Substitutions in a minibinder against a 3-hydroxyacyl-ACP dehydratase

A glutamate projects from a helix, amid hydrophobic side chains, at the site considered here. The target is a 3-hydroxyacyl-ACP dehydratase from Actinomycetes, possibly a single domain of the protein, and the binder is an 82-residue minibinder. All structures and effects on binding are estimates from computer modelling, and none has been measured.

Target sequence: MTQVVHDPSAAPGRTEAVASFPVDAGDPVFPGHYPGYPVLPGVYLIEYADRAVRAQPALAAGGPPVRLAAVERCRFLAPVYPGDVVTIALTAEDTEAGLRCTAKAATGRGPAADITLSYRREQAG

Starting binder sequence: SKERFYVEVSPKTEPENATDFSMMVQLSEEDLKKYLELLAKELGAEPVFKREFVSPDGKYSNRVYEYGDYRVKVIRLRDINQ

The two are predicted to dock like this:
Amino acid sequence: MTQVVHDPSAAPGRTEAVASFPVDAGDPVFPGHYPGYPVLPGVYLIEYADRAVRAQPALAAGGPPVRLAAVERCRFLAPVYPGDVVTIALTAEDTEAGLRCTAKAATGRGPAADITLSYRREQAG
Amino acid sequence: SKERFYVEVSPKTEPENATDFSMMVQLSEEDLKKYLELLAKELGAEPVFKREFVSPDGKYSNRVYEYGDYRVKVIRLRDINQ
């Protein structure tokens, strides 16, 4: 179950939020990723970040849809294990084309990833 | 929109369970083929298939190739819900 907690006190023109993602120790990916060393695939953290972005009130409340246009940066800093809780500290800034979002993923062991995502607003017709 | 593809490029000397790598991109299925063709030209190497893992629920898969000195993982991800 994914949880998102927003911080509405962020500076104007910038949105800050924190989301929590429990890592299911029973996820079928773990026996094969990797045998004897279960580690969450790094792309799950990108998906968690994207979910955190899309859960922000401006997007979730029926605002103009956006598409993920690029993973501008993705650096994995430490492994994430079954049963960990991943926190995503998200900063989103408006751009002319859409949004740029910086996601800092962490667990109880410290920083896990630095991810930068860019989104473009979809145009009608 | 159900499926996403990622290409992860890292030095082949990097352990597969390591946390650091050279590059990660997300691509549509259409763009994936073009990207991999350009990558082979850029690296000056033909891909050598190494292995594939598919999760039992089919939501995660990776195919691992060597392109010269680089490991290239082609990752398919579908609706990961717990």

The glutamate is the target's Glu47, which has Val43, Tyr44, Ile46 and Asp50 as helical neighbours. The site also takes in target loop residues from Asp27 to Pro41 and strand residues from Arg67 to Phe76. Each variant is compared with the baseline, meaning the best design so far, which at first is the starting binder.

(1) Under Y6H, predicted affinity for the target goes down. Tyr6, in the binder's first strand, rests against target Val43 and Ile46 and hydrogen bonds to Glu47. Histidine keeps the hydrophobic contacts but not the hydrogen bond, perhaps because it cannot reach as far as the tyrosine hydroxyl. Binder Arg4 and Met24 also lose their packing against Glu47 and Val43, respectively. The baseline retains Tyr6.

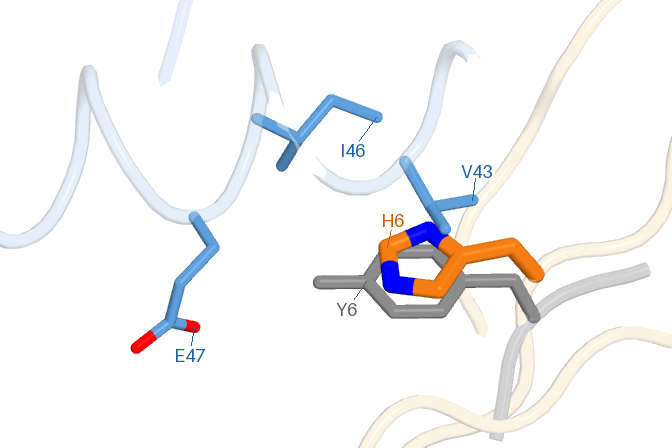
Y6H beside target Val43, Ile46 and Glu47, with the old side chain in gray, the new one in orange and target residues in blue. Dashes in these pictures mark polar contacts in a single prediction; the description keeps to bonds found in a majority of the models.

(2) The R4E change seems to hurt predicted binding. Arg4, also in the binder's first strand, lies against target Glu47 and forms salt bridges with it and with Asp50. Glutamate gives up these interactions and puts a negative charge close to Glu47. Repulsion from this acidic patch is a likely cause, and the substitution is dropped.

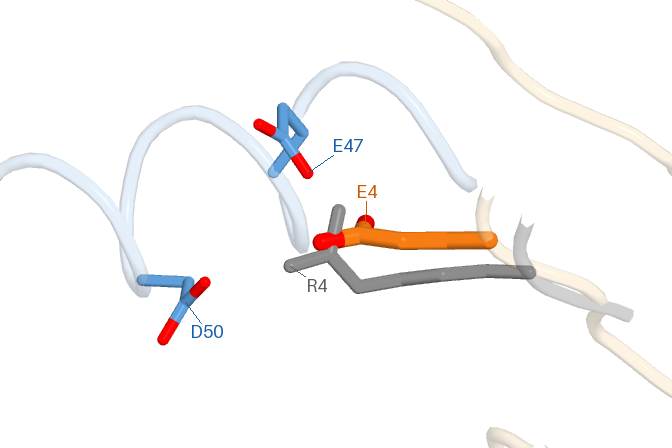
R4E with target Glu47 and Asp50.

(3) If D57Y is made in this binder, modelled binding falls sharply. Asp57 sits in a binder loop, touching target Pro28 and lying near the like-charged Asp27. Tyrosine removes that charge pairing and still touches Pro28, while binder Phe53 loses contact with target Val29. These changes do not account for so large a fall. Aspartate often stabilizes turns, so the cost may lie in the shape of the binder's own loop. Asp57 stays.

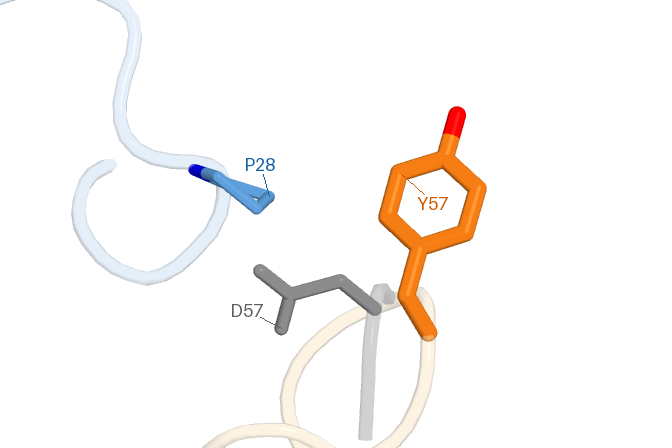
D57Y next to target Pro28.

(4) With Q26Y, the binder is predicted to rank above the baseline. Gln26, in the binder's second strand, only grazes target Glu47, Leu68 and Val71, and the tyrosine has no persistent target contact. The differences appear elsewhere. Binder Phe21 gains a backbone-to-backbone hydrogen bond with target Cys74, binder Tyr6 reaches Val71, and binder Arg4 moves its packing from Glu47 to Leu68. The salt bridge from binder Asp20 to target Arg75 is lost, as is the contact of binder Met24 with Val43. The benefit is presumably indirect, arising from a better fit along the target's strand. Q26Y enters the baseline.

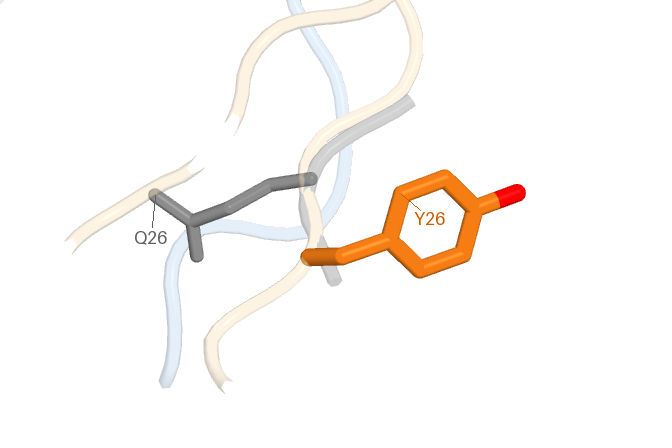
Q26Y, with the old binder laid onto the new pose and no target residue near enough to draw.

(5) Under I80V, computed affinity holds steady. Ile80, in a loop near the binder's C-terminus, leans on target Tyr44 and Glu47. Valine, one carbon smaller, makes no lasting contact with the target, which suggests that this packing contributes little. The baseline keeps isoleucine.

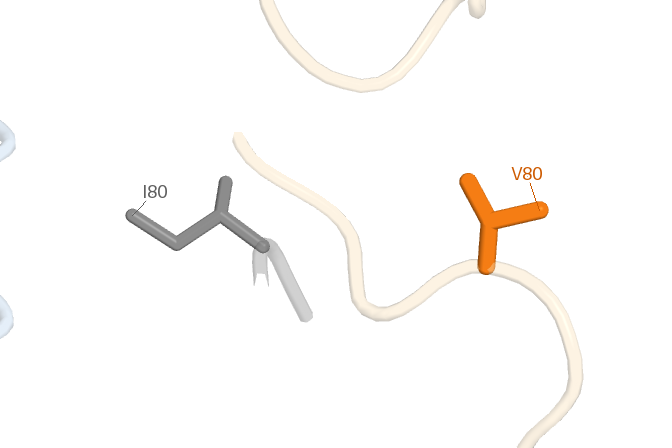
I80V, with the old binder overlaid on the new pose and no target residue within drawing range.

(6) The V25Y change appears to weaken binding in the model. Val25, in the binder's second strand, fits against target Leu68, Ala69 and Ala70, and its backbone hydrogen bonds to that of Ala69. Tyrosine contacts Leu68 and Val71 instead, and the backbone bond disappears. The contacts gained with Q26Y are also lost, including the bond from binder Phe21 to target Cys74, while binder Arg4 again packs against Glu47 and Asp20 again pairs with Arg75. The bulky ring probably disturbs the alignment of binder and target strands. Val25 is retained.

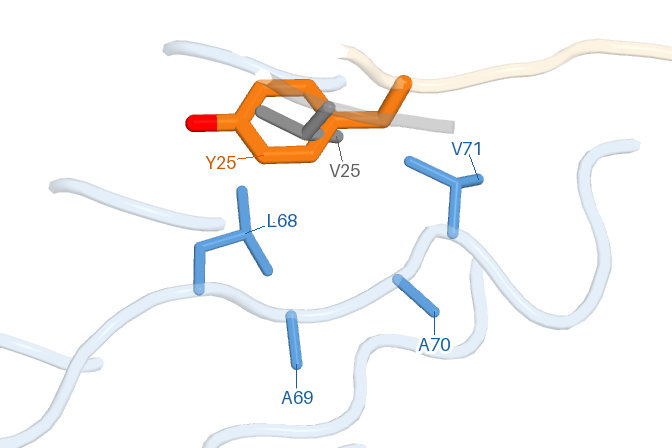
V25Y alongside target Leu68, Ala69, Ala70 and Val71.

(7) If F53Y is introduced, predicted binding stays put. Phe53, in the binder's third strand, covers Val29, Gly32 and His33 of the target. Tyrosine keeps the Gly32 contact and exchanges the other packing for a hydrogen bond to the Val29 backbone. The gain and loss may roughly cancel, and the baseline is unchanged.

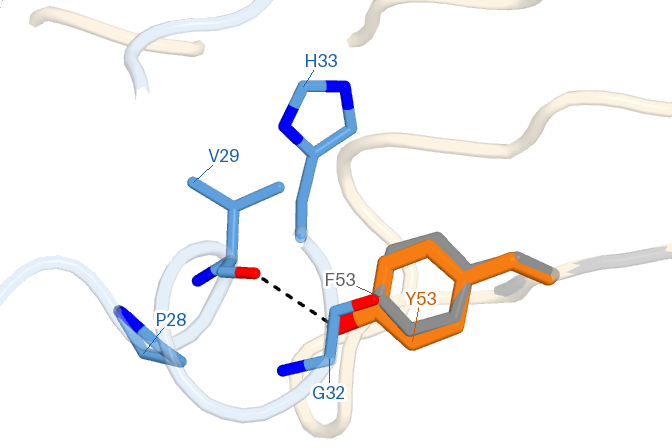
F53Y against target Pro28, Val29, Gly32 and His33.

(8) With D20E, the binder is expected to rank alongside the baseline. Asp20, in a binder loop, forms a salt bridge with target Arg73 and touches Arg75. Glutamate preserves both interactions and adds packing against Arg73. The long, flexible arginines can apparently accommodate either length of acid. The substitution is not carried forward.

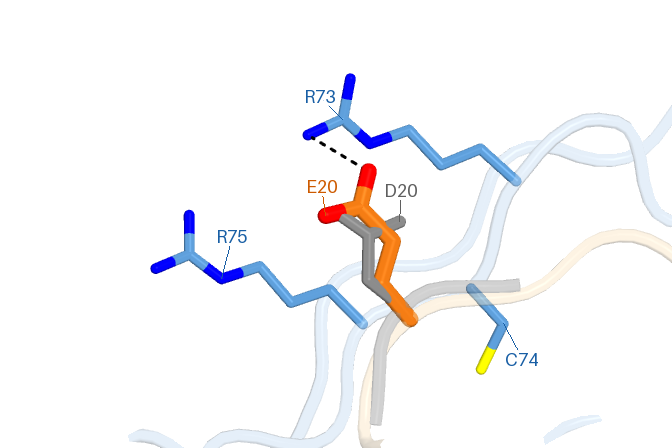
D20E with target Arg73, Cys74 and Arg75.

(9) Under Y60F, modelled affinity is essentially unchanged. Tyr60, in the binder's fourth strand, nestles among target Val29, His33, Pro41, Val43 and Tyr44. Phenylalanine contacts the same residues, so the hydroxyl seems dispensable in this largely nonpolar setting. Tyrosine remains in the baseline.

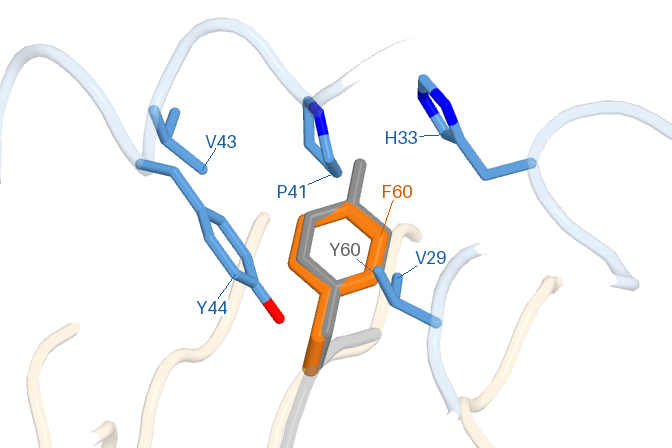
Y60F among target Val29, His33, Pro41, Val43 and Tyr44.

(10) The Y60L change seems to do nothing appreciable to predicted binding. Leucine retains the tyrosine's contacts with target Pro41 and Tyr44 but loses those with Val29, His33 and Val43. Binder Phe53 also comes away from Val29. Taken with Y60F, this suggests that a hydrophobic side chain suffices here without being aromatic, and that a broad footprint need not be an essential one. The baseline again keeps Tyr60.

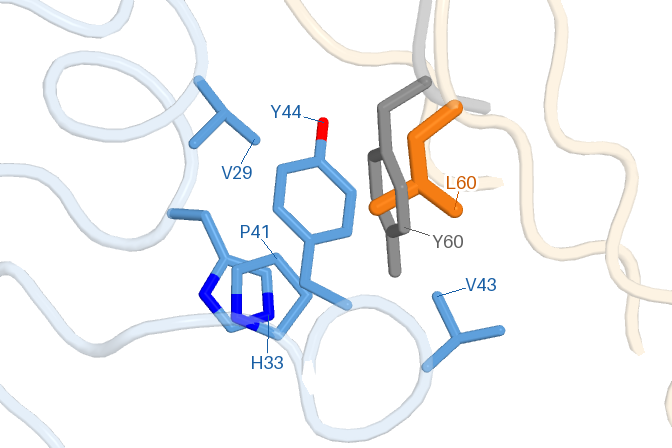
Y60L with target Val29, His33, Pro41, Val43 and Tyr44.

(11) If P56F is made, computed binding stays about where it was. Pro56, in a binder loop, rests on target Pro28, whereas phenylalanine only brushes it. Binder Tyr60 also loses contact with target His33. Neither contact appears to matter much, and the larger ring finds no new partner. Pro56 is kept.

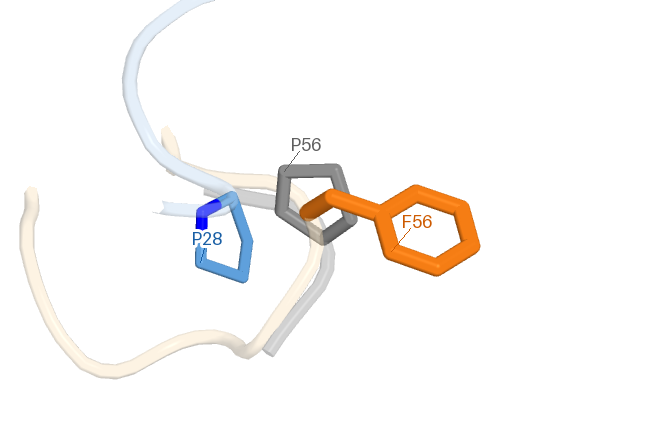
P56F near target Pro28.

(12) With L77P, the binder is predicted to rank far below the baseline. Leu77, in the binder's fifth strand, lies across Val43, Tyr44 and Glu47 on the target helix. The proline variant cannot be placed on the target with confidence, so its contacts are unknown. Proline lacks a backbone amide hydrogen and fits poorly within a sheet, so it may damage the binder's fold as well as removing the leucine's packing. The substitution is discarded.

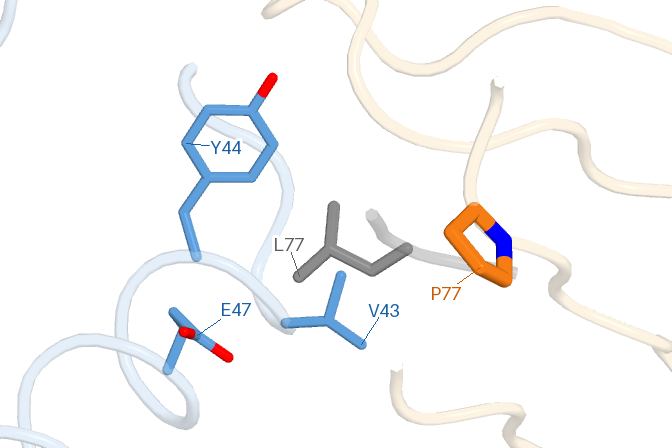
L77P, with the variant laid onto the earlier design's pose beside target Val43, Tyr44 and Glu47.

(13) Under V25G, predicted affinity declines. Glycine loses the valine's packing against target Leu68, Ala69 and Ala70 and its backbone bond to Ala69, keeping only a faint contact with Val71. Binder Phe21 loses its bond to target Cys74, and binder Asp20 parts from Arg73 and Arg75. New contacts, from binder Met23 to target Val43 and Phe76 and from binder Leu27 to Leu68, do not compensate. Since both a larger and a smaller residue break the same backbone bonds, valine's compact, strand-favoring shape probably helps hold the pairing in place. Val25 stays.

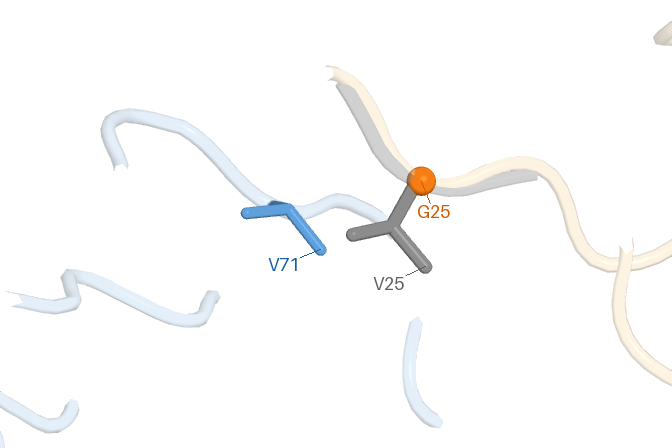
V25G near target Val71, with the old binder laid onto the new pose.

(14) The R4H change seems to help predicted binding. In the baseline, binder Arg4 forms salt bridges with target Glu47 and Asp50 and touches Leu68, but it also lies near the positively charged Arg54. Histidine replaces all of this with a hydrogen bond to Glu47. Being shorter and mostly neutral, it may satisfy Glu47 while avoiding repulsion from Arg54. Together with R4E, the result suggests that this position needs a compatible partner for Glu47, though not necessarily a salt bridge. R4H joins Q26Y in the baseline.

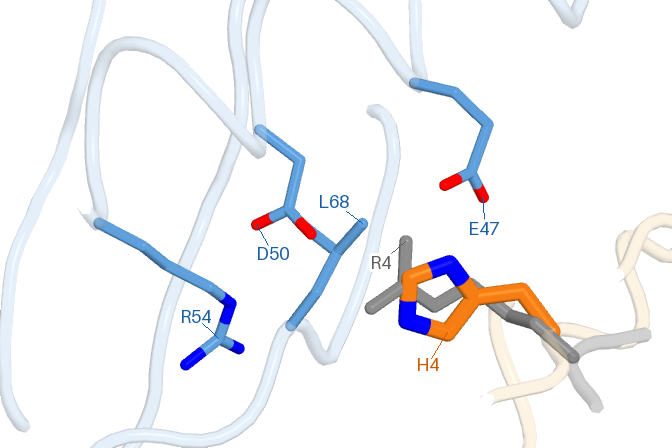
R4H with target Glu47, Asp50, Arg54 and Leu68.

(15) If D69K is introduced, binding is expected to stay level. This binder loop position has no steady contact with the target as either aspartate or lysine, which is consistent with a charge reversal having little effect. The baseline keeps Asp69.

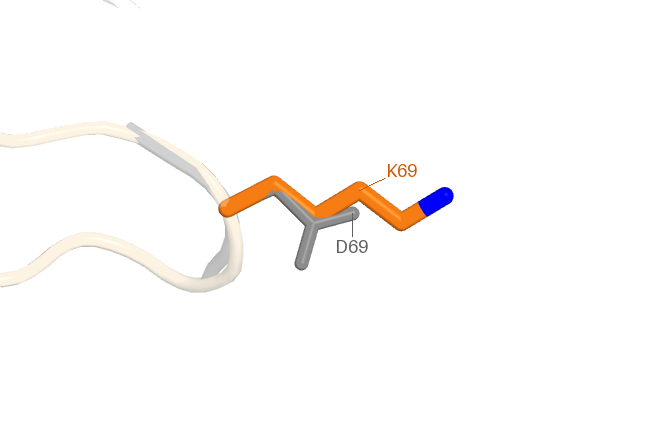
D69K, with no target residue close enough to be drawn.

(16) With A18S, the binder ranks far below the baseline in the predictions. Neither alanine nor serine at this binder loop position touches the target consistently, yet the pose shifts. Binder Asp20 loses its contacts with target Arg73 and Arg75, and binder Tyr6 leaves Val71. Binder Met24 now meets target Val43 and Phe76, and binder Tyr26 meets Leu68. The added hydroxyl may alter the loop leading into the paired strand, although the contacts do not reveal how. Ala18 is retained.

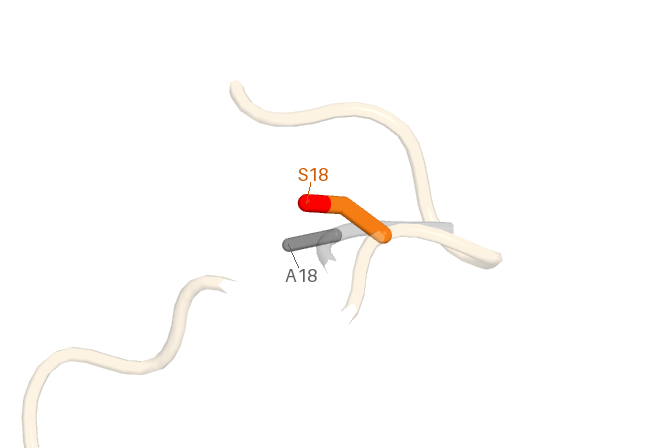
A18S, with the old binder overlaid on the new pose and no target residue near enough to show.

The best design overall carries Q26Y and R4H. It is predicted to bind far better than the starting binder, and its interface is modelled with confidence.

Final binder sequence: SKEHFYVEVSPKTEPENATDFSMMVYLSEEDLKKYLELLAKELGAEPVFKREFVSPDGKYSNRVYEYGDYRVKVIRLRDINQ

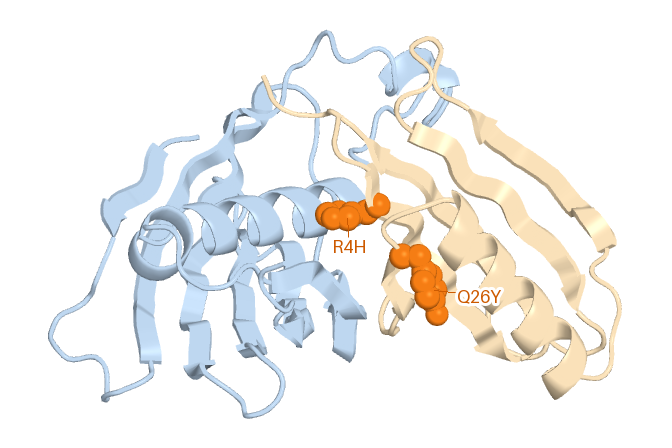
The whole final complex, with the target in pale blue, the binder in pale orange and the side chains that differ from the start as orange spheres.

The predictions favor a binder that pairs along the target's strand. Binder Thr19, Phe21, Met23 and Val25 make backbone hydrogen bonds with target Phe76, Cys74, Val71 and Ala69, respectively. Valine suits position 25 better than tyrosine or glycine, and either acid at position 20 can meet target Arg73. Tyr26 and Ala18 are favored despite having no steady target contact, probably because they influence the pose.

At the target helix, the predictions favor hydrogen-bond partners for Glu47, namely histidine at binder position 4 and tyrosine at position 6, with binder Ile75 and Leu77 covering Val43. The target's loop region is more permissive, accepting either phenylalanine or tyrosine at binder position 53 and any of the hydrophobic residues tried at position 60. The models argue against an acid at position 4, histidine at position 6, serine at position 18, tyrosine in place of Asp57 and proline in the strand at position 77.